The target is an XRE family transcriptional regulator from Lactococcus.

Target sequence: MKKTKLQIMREKADMTIEQLAMNALMIQVVELNRYYNSLENFECSVANTVELLEKREVNGMRDIENSNWEYVAQALGCSVDELVE

Starting antibody Fv, numbered sequentially along each chain: VH: DVQLQESGPSLVKPSQTLSLTCSVTGDSVTSDFWSWIRKFPGNRLEYMGYVLNPRLIYYNPSLKSRISITRDTSKNQYYLDLNSVTTEDTATYYCANLPNGYWGQGTLVTVSA VL: DIVLTQSPATLSVTPGNSVSLSCRASQSVDFFLHWYQQKSHESPRLLIKFASRLESGIPSRFSGSGSGTDFTLSINSVETEDFGMYFCQQLDSLPWTFGGGTKLEIK

Folding the sequences together gives this model.
């Protein structure tokens, strides 16, 4: 099976999916002042981001309209265009 | 187990550049919040900045043009350069990975003539 | 910059008693606040992540509570190894900032 662009870039950065999810969300917190009204909501956002990244590592990223991809790309040190199939 | 260790000179003269190395074991120095923090006499802590990757670096505006933080992934190290030091830069310097809460042991750097 | 004000500056306690340490932020940091312990000549030790999550390997006598601007670190039945410096750190806004600390000492 050919690796997706997302998987290639994550492995090049030597990051786990969990690390990538956390770093992408923390970039949103510190750069955009993204608000979470509870710790549980933040933890759910981390878990949801992990699940999304797991799915997209298998199926590929096609929708660049999602703002979360910008912060995933920033955490990886690349552009969104390098992640989209 | 992740371990961070600072190394570099303990004495630096005013107007020189303070250069420190953080050596990391148990994790890769890749995209993460690899930070420098200093503790002044009197126990005040100051966050200096991080290098996450070459495209995402932060420096505290209080240190603005004097600070540079870089990394070398092949050596699993990252570095602090602080230019034009004065005696007010005397502090214990720590490398750290925040938000994960990993800290080095700290190294006292004295700036004195 | 977000100012974190810790109180009291020094807290004297007899081992076996319980204590609470305060950290107040100058503006809301939601729950993006960590608590550390630092003993003399040691690196800081993370105790509590995100206001209330106990770090792995930290004794359950430590707990954290609060959100927004008011945070508390509680130590239930203080033990002799607990004496030292305690400080908070906010991770909500850059630059990340630290409290001035509370020294926990034997009464």
């Amino acid at each position: 099976m050919k690796k997706t662009k997302l998987q290639i870039m994550r492995e090049k950065a030597d990051m786990t999916i969990e690390q990538l999810a956390m770093n992408a969300l923390m970039i949103q917190v510190v750069e955009l002042n993204r608000y979470y009204n509870s710790l549980e909501n933040f933890e759910c956002s981390v878990a949801n981001t992990v699940e999304l990244l797991e799915k997209r590592e298998v199926n590929g990223m096609r929708d660049i309209e999602n703002s979360n991809w910008e912060y995933v790309a920033q955490a990886l040190g690349c552009s969104v265009d390098e992640l989209v199939e | 187990d992740v371990q961070l260790q600072e190394s570099g000179p303990s004495l630096v003269k005013p107007s020189q550049t303070l250069s420190l190395t953080c050596s990391v074991t148990g994790d890769s120095v890749t995209s993460d919040f690899w930070s420098w923090i200093r503790k002044f006499p009197g126990n005040r802590l100051e966050y200096m900045g991080y290098v996450l990757n070459p495209r995402l670096i932060y420096y505290n505006p209080s240190l603005k043009s004097r600070i540079s933080i870089t990394r070398d992934t092949s050596k699993n190290q990252y570095y602090l350069d602080l230019n034009s030091v004065t005696t007010e830069d005397t502090a214990t310097y720590y490398c750290a990975n925040l938000p994960n809460g990993y800290w080095g042991q700290g190294t006292l750097v004295t700036v004195s003539a | 910059d977000i100012v974190l004000t810790q109180s009291p500056a020094t807290l004297s306690v007899t081992p076996g008693n319980s204590v609470s340490l305060s950290c107040r932020a100058s503006q809301s940091v939601d729950f993006f606040l960590h608590w550390y312990q630092q003993k003399s000549h040691e690196s800081p030790r993370l105790l509590i992540k995100f206001a209330s999550r106990l770090e792995s390997g930290i004794p359950s006598r430590f707990s954290g509570s609060g959100s927004g601007t008011d945070f508390t670190l509680s130590i239930n039945s203080v033990e002799t190894e607990d004496f030292g410096m305690y400080f908070c750190q906010q991770l909500d806004s850059l630059p990340w900032t630290f409290g001035g600390g509370t020294k926990l000492e034997i009464k």

All structures and binding effects here are model predictions, and experiments might show something different.

We begin with H:D27N and H:S28N, where H: marks the antibody's heavy chain, L: its light chain, and unprefixed residues belong to the target. H:Asp27 grazes Gln19, and H:Ser28 hydrogen-bonds to Asp14. The mutant is predicted to leave binding about unchanged. The asparagines reproduce both contacts, which probably explains the tie, and the starting sequence remains our working design.

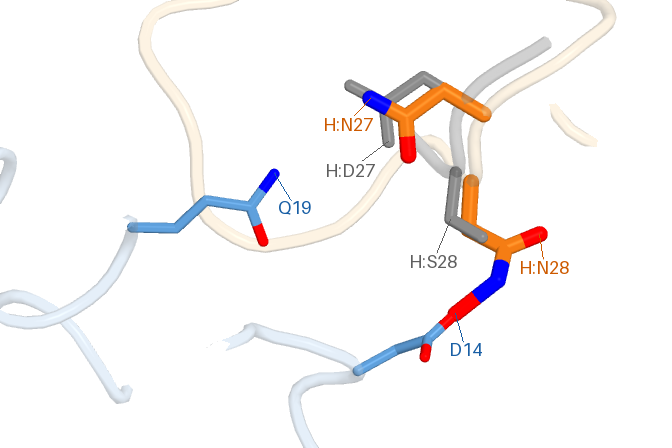
H:S28N and H:D27N beside Asp14 and Gln19, with old side chains gray, new ones orange and target residues blue. These views use one predicted model apiece and draw its polar contacts as dashes; a bond that most other predictions lack is treated as absent in the text.

Next come L:F32N and L:L94Y. L:Phe32 sits against Met26, Val29, Tyr36 and Phe42, while L:Leu94 touches Val30. The calculation strongly disfavors the pair. It finds no reliable binding arrangement, so we have no new contacts to inspect. Losing a ring from such a hydrophobic patch is a plausible cause, though the bulkier tyrosine could contribute.

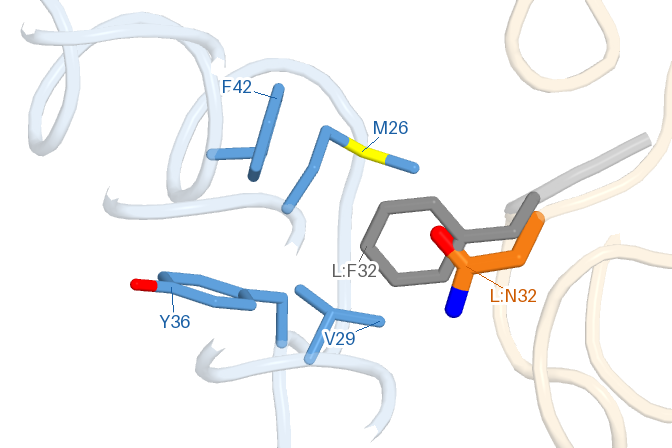
L:F32N with Met26, Val29, Tyr36 and Phe42.

Now take H:N53L with L:L91M. H:Asn53 hydrogen-bonds to the backbone of Gln74 and Ala75 and rests on Gly77; L:Leu91 only brushes Met26, Val29 and Val30. By the model, this mutant is far less likely to bind, and its placement is uncertain. Leucine's side chain cannot make those hydrogen bonds, which may be the problem, but we cannot separate it from the methionine.

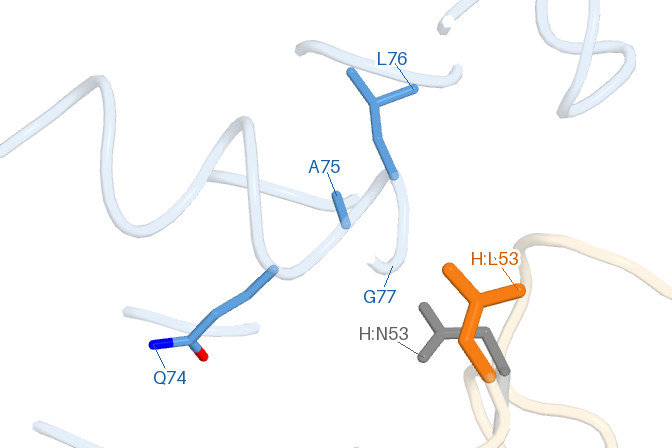
H:N53L near Gln74, Ala75, Leu76 and Gly77.

H:T30Y and L:F31N replace a threonine bonded to the Ala13 backbone and a phenylalanine lying across Tyr36, Ser38, Leu39 and Phe42. Together they are predicted to weaken binding greatly. Again the complex cannot be modelled with confidence. Asparagine may cover that largely nonpolar surface poorly, or tyrosine may crowd Ala13.

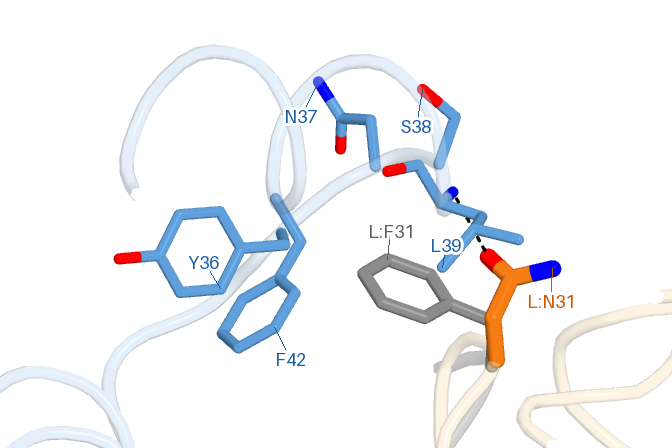
L:F31N with the target stretch from Tyr36 to Leu39, and Phe42.

Consider H:L56N and L:D92F. H:Leu56 leans on Ile27, and L:Asp92 lies just within reach of Val29, Val30 and Asn33. This mutant is expected to enhance affinity, and it becomes the working design. L:Phe92 settles against Val29, Asn33 and Tyr35, with a backbone hydrogen bond to Asn33, while H:Asn56 only skims Ile27 and Gln74. Elsewhere, H:Phe33 reaches Ile27, L:Ser28 meets Tyr35 and L:Asp30 bonds to the Tyr36 backbone, although H:Ser31 loses Met15 and Ala75. Exchanging a charge for a hydrophobic group beside the valines may be what helps, but the replacements are untested alone.

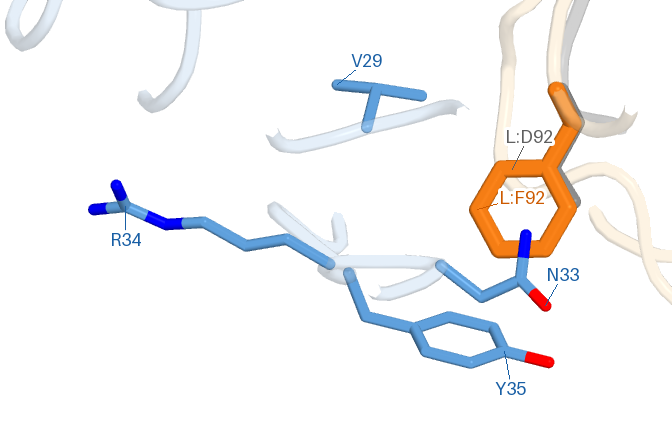
L:D92F with Val29, Asn33, Arg34 and Tyr35.

On that background we try H:L52V and L:F32K. H:Leu52 contacts Ala75, and L:Phe32 still occupies its hydrophobic patch. The model expects this to hurt badly. Valine hardly reaches Ala75. Lysine keeps Met26 and Val29 but gives up Tyr36 and Phe42, and neighboring L:Phe31 also loses Tyr36. A flexible, charged chain is probably a poor substitute for a ring here.

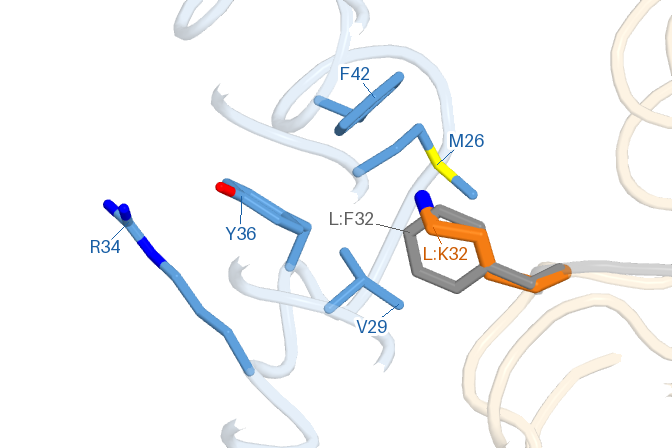
L:F32K with Met26, Val29, Arg34, Tyr36 and Phe42.

With H:S28D and L:L91N, we revisit the serine bonded to Asp14 and the leucine at the fringe of Met26, Val29 and Val30. The calculation has no real preference, so we keep the working design. H:Asp28 puts a negative charge near Asp14, while L:Asn91 stays as loosely engaged as the leucine. Both positions seem peripheral enough to tolerate imperfect chemistry.

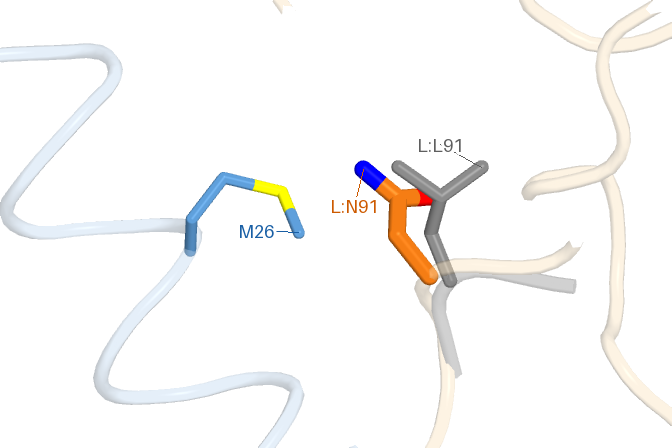
L:L91N beside Met26.

We turn to H:P99I and L:D30Q. H:Pro99 has no lasting target contact; L:Asp30 touches Tyr35 and bonds to the backbone of Tyr36 and Asn37. The combination is predicted to strengthen binding, and we carry both forward. H:Ile99 reaches Met26, while L:Gln30 stays against Tyr35 and bonds to the backbone of Arg34 and Tyr36. H:Thr30 gains packing against Ala13, although L:Ser28 and L:Phe92 let go of Tyr35. The gain could come from covering Met26, or from a longer, neutral side chain that better suits the target loop.

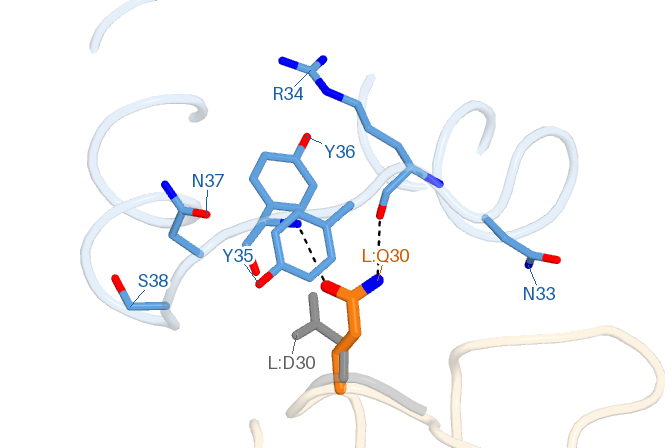
L:D30Q along the target stretch from Asn33 to Ser38.

The next mutant combines H:S31R and H:F33D. H:Ser31 bonds through its backbone to Asn23, and H:Phe33 covers Asn23, Met26 and Ile27. These replacements are expected to reduce affinity. The arginine keeps the backbone bond, touches Gln19 and forms a salt bridge with Asp14, but the aspartate makes no stable contact, and a bond from H:Asp27 to Gln19 disappears. The salt bridge apparently cannot repay those losses.

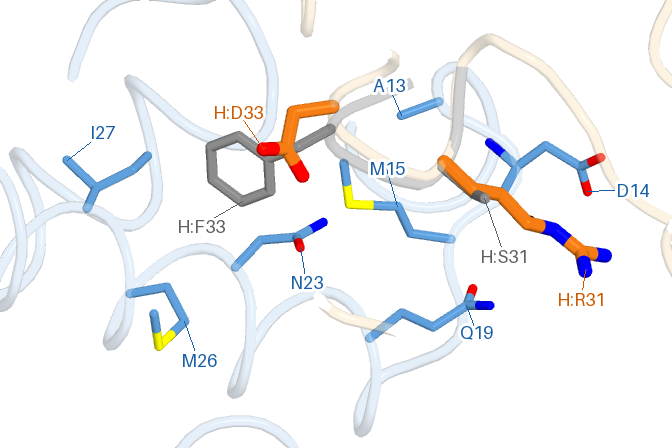
H:S31R and H:F33D with nearby target residues, including Asp14, Gln19, Asn23, Met26 and Ile27.

What about H:R55G with L:F92I? H:Arg55 rests on Cys78, while L:Phe92 contacts Val29 and Asn33. Predicted binding hardly moves, and the working design stays. Glycine loses the contact, and isoleucine only grazes Val29, Val30 and Asn33. So neither the arginine nor the ring looks essential. If L:92 contributed to the earlier gain, removing aspartate may have mattered more than adding an aromatic group.

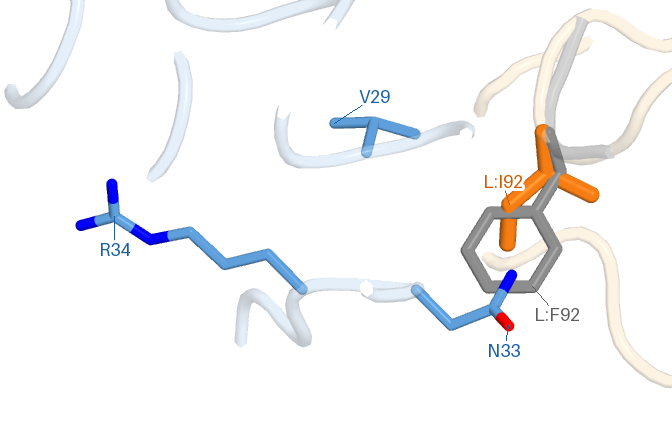
L:F92I with Val29, Asn33 and Arg34.

H:S31V and L:F32N alter the serine bonded to Asn23 and the ring among Met26, Val29, Tyr36 and Phe42. The mutant is much less likely to bind, by the model. Valine preserves the backbone bond and adds Met15 and Gln19, although H:Asp27 loses its bond to Gln19. Asparagine retains only a faint touch on Val29. The vacated hydrophobic patch is the likeliest explanation.

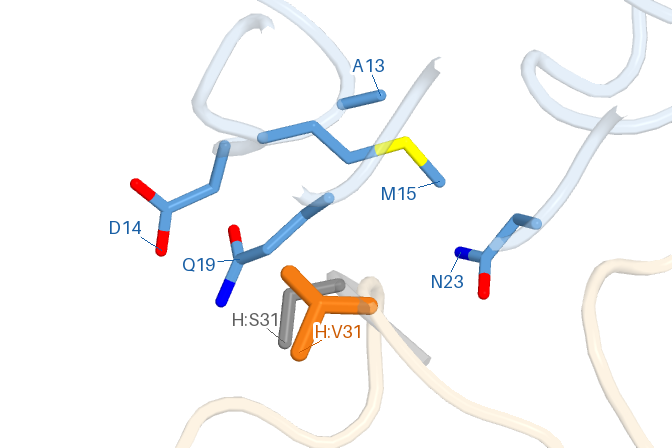
H:S31V with Ala13, Asp14, Met15, Gln19 and Asn23.

In H:F33V with L:F32S, we replace both rings that meet Met26, one also touching Asn23 and Ile27, the other Val29, Tyr36 and Phe42. This is heavily disfavored by the calculation. Valine just reaches Asn23, serine holds no persistent contact, and L:Phe92 loses its bond to Asn33. Both side chains are presumably too short to cover this helix.

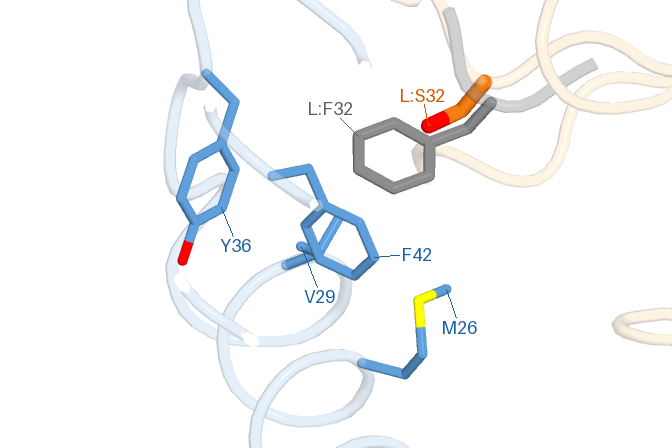
L:F32S with Met26, Val29, Tyr36 and Phe42.

Now we try H:S28H and L:F50W, where the serine touches Asp14 and the phenylalanine Leu39. Affinity is expected to stay about level, so neither is adopted. Histidine remains against Asp14, and tryptophan spreads over Met22, Met26, Leu39 and Phe42. The contacts do not explain why this wider coverage brings no predicted gain.

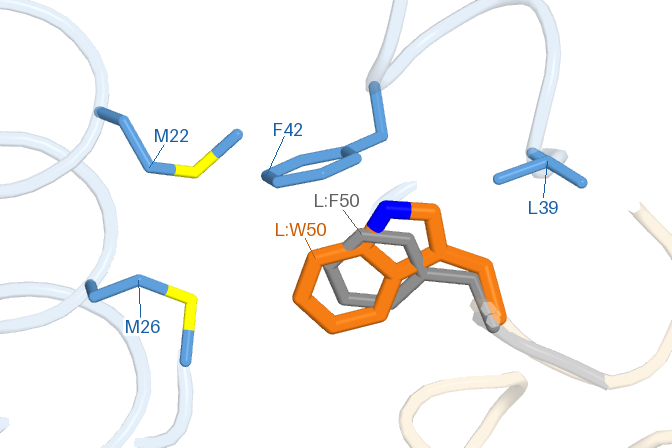
L:F50W with Met22, Met26, Leu39 and Phe42.

Then come H:S31H and L:R53Y. The serine has its backbone bond to Asn23, while L:Arg53 lies on Leu39 and forms a salt bridge with Glu43. The pair is predicted to weaken binding. Histidine reaches Met15 and Gln19 but loses the Asn23 bond, and H:Asp27 again releases Gln19. Tyrosine keeps Leu39 but cannot supply a positive charge. Any of these lost polar interactions could be responsible.

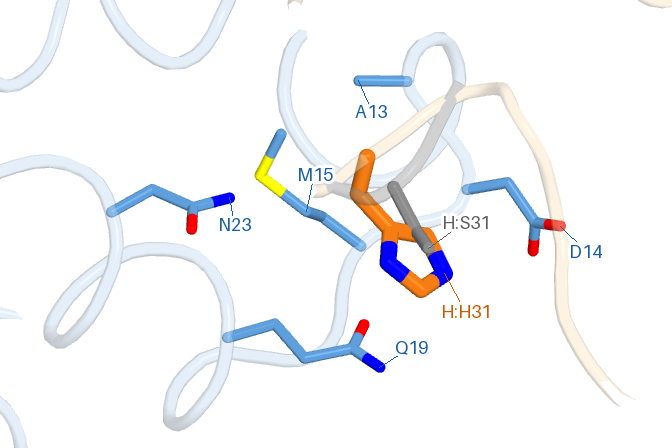
H:S31H with Ala13, Asp14, Met15, Gln19 and Asn23.

H:T30S and H:D32N change the threonine bonded to the Ala13 backbone and an aspartate in glancing contact with Asn23. The calculation rates the mutant about equal to the working design, which we retain. Serine still touches Ala13 without the hydrogen bond, and asparagine grazes Asn23 as before. That bond therefore appears dispensable.

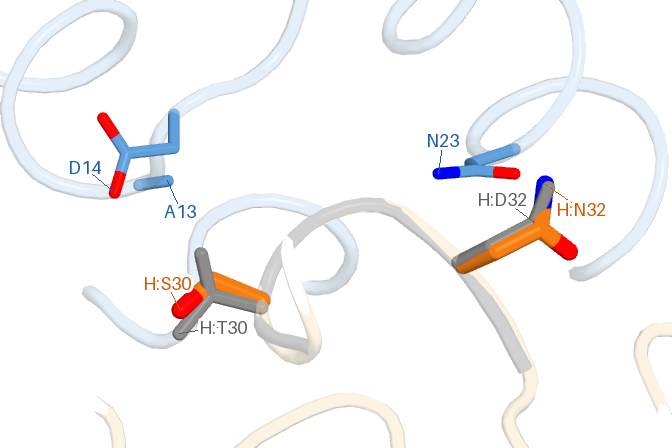
H:T30S and H:D32N with Ala13, Asp14 and Asn23.

Take H:D32S with H:I99P, replacing the same aspartate near Asn23 and the isoleucine against Met26. The mutant is expected neither to help nor to hurt appreciably, and is not adopted. Serine remains marginal, and the restored proline gives up Met26. This suggests that L:D30Q supplied more of the earlier gain, although the accompanying serine prevents a clean comparison.

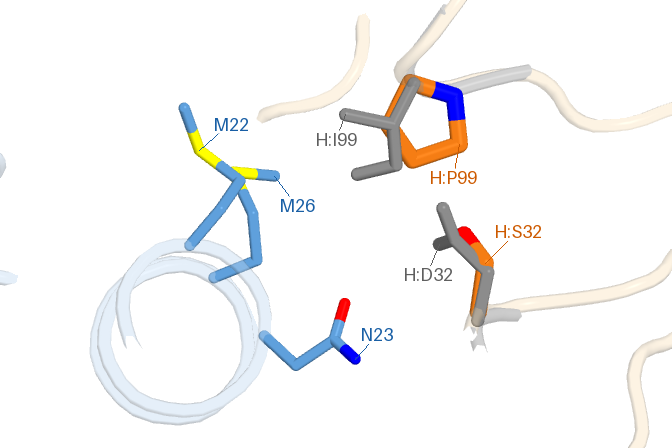
H:I99P and H:D32S with Met22, Asn23 and Met26.

The best design overall thus carries H:L56N, H:P99I, L:D30Q and L:D92F. It is predicted to bind far more strongly than the start, with a confidently modelled interface.

Final sequence: VH: DVQLQESGPSLVKPSQTLSLTCSVTGDSVTSDFWSWIRKFPGNRLEYMGYVLNPRNIYYNPSLKSRISITRDTSKNQYYLDLNSVTTEDTATYYCANLINGYWGQGTLVTVSA VL: DIVLTQSPATLSVTPGNSVSLSCRASQSVQFFLHWYQQKSHESPRLLIKFASRLESGIPSRFSGSGSGTDFTLSINSVETEDFGMYFCQQLFSLPWTFGGGTKLEIK

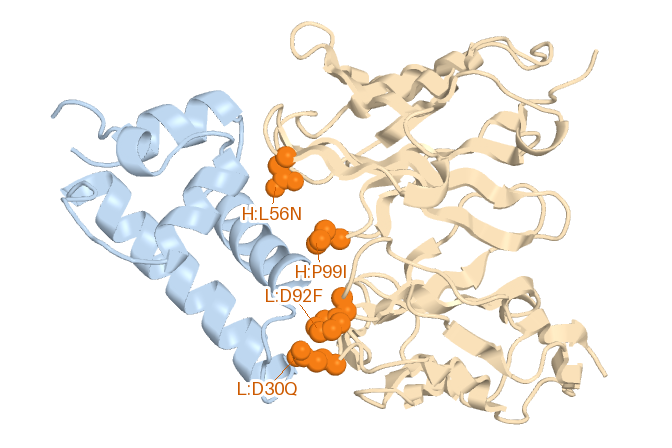
The whole final complex, with the target pale blue, the binder pale orange and side chains that differ from the start as orange spheres.

What does this target want? The predictions favor aromatic coverage of the surface formed by Met26, Ile27, Val29, Tyr36, Leu39 and Phe42. L:Phe32 has the strongest case, since every mutant lacking it is sharply disfavored, followed by H:Phe33 and L:Phe31. Replacements always came in pairs, so these assignments remain inferences.

Around that core, the calculations favor glutamine at L:30 for the target loop's backbone and a hydrophobic residue at L:92, with L:Leu94 and L:Trp96 remaining against Val30. They also support keeping H:Asn53 by the backbone of Gln74 and Ala75, L:Arg53 opposite Glu43, and a small serine at H:31, where every larger residue tried coincides with losing the H:Asp27 bond to Gln19. Positions H:28, H:32, H:55 and H:99 look more forgiving. Above all, the predictions argue against putting small, polar or charged side chains in place of the central rings, a loss that extra contacts at the rim never make up in these mutants.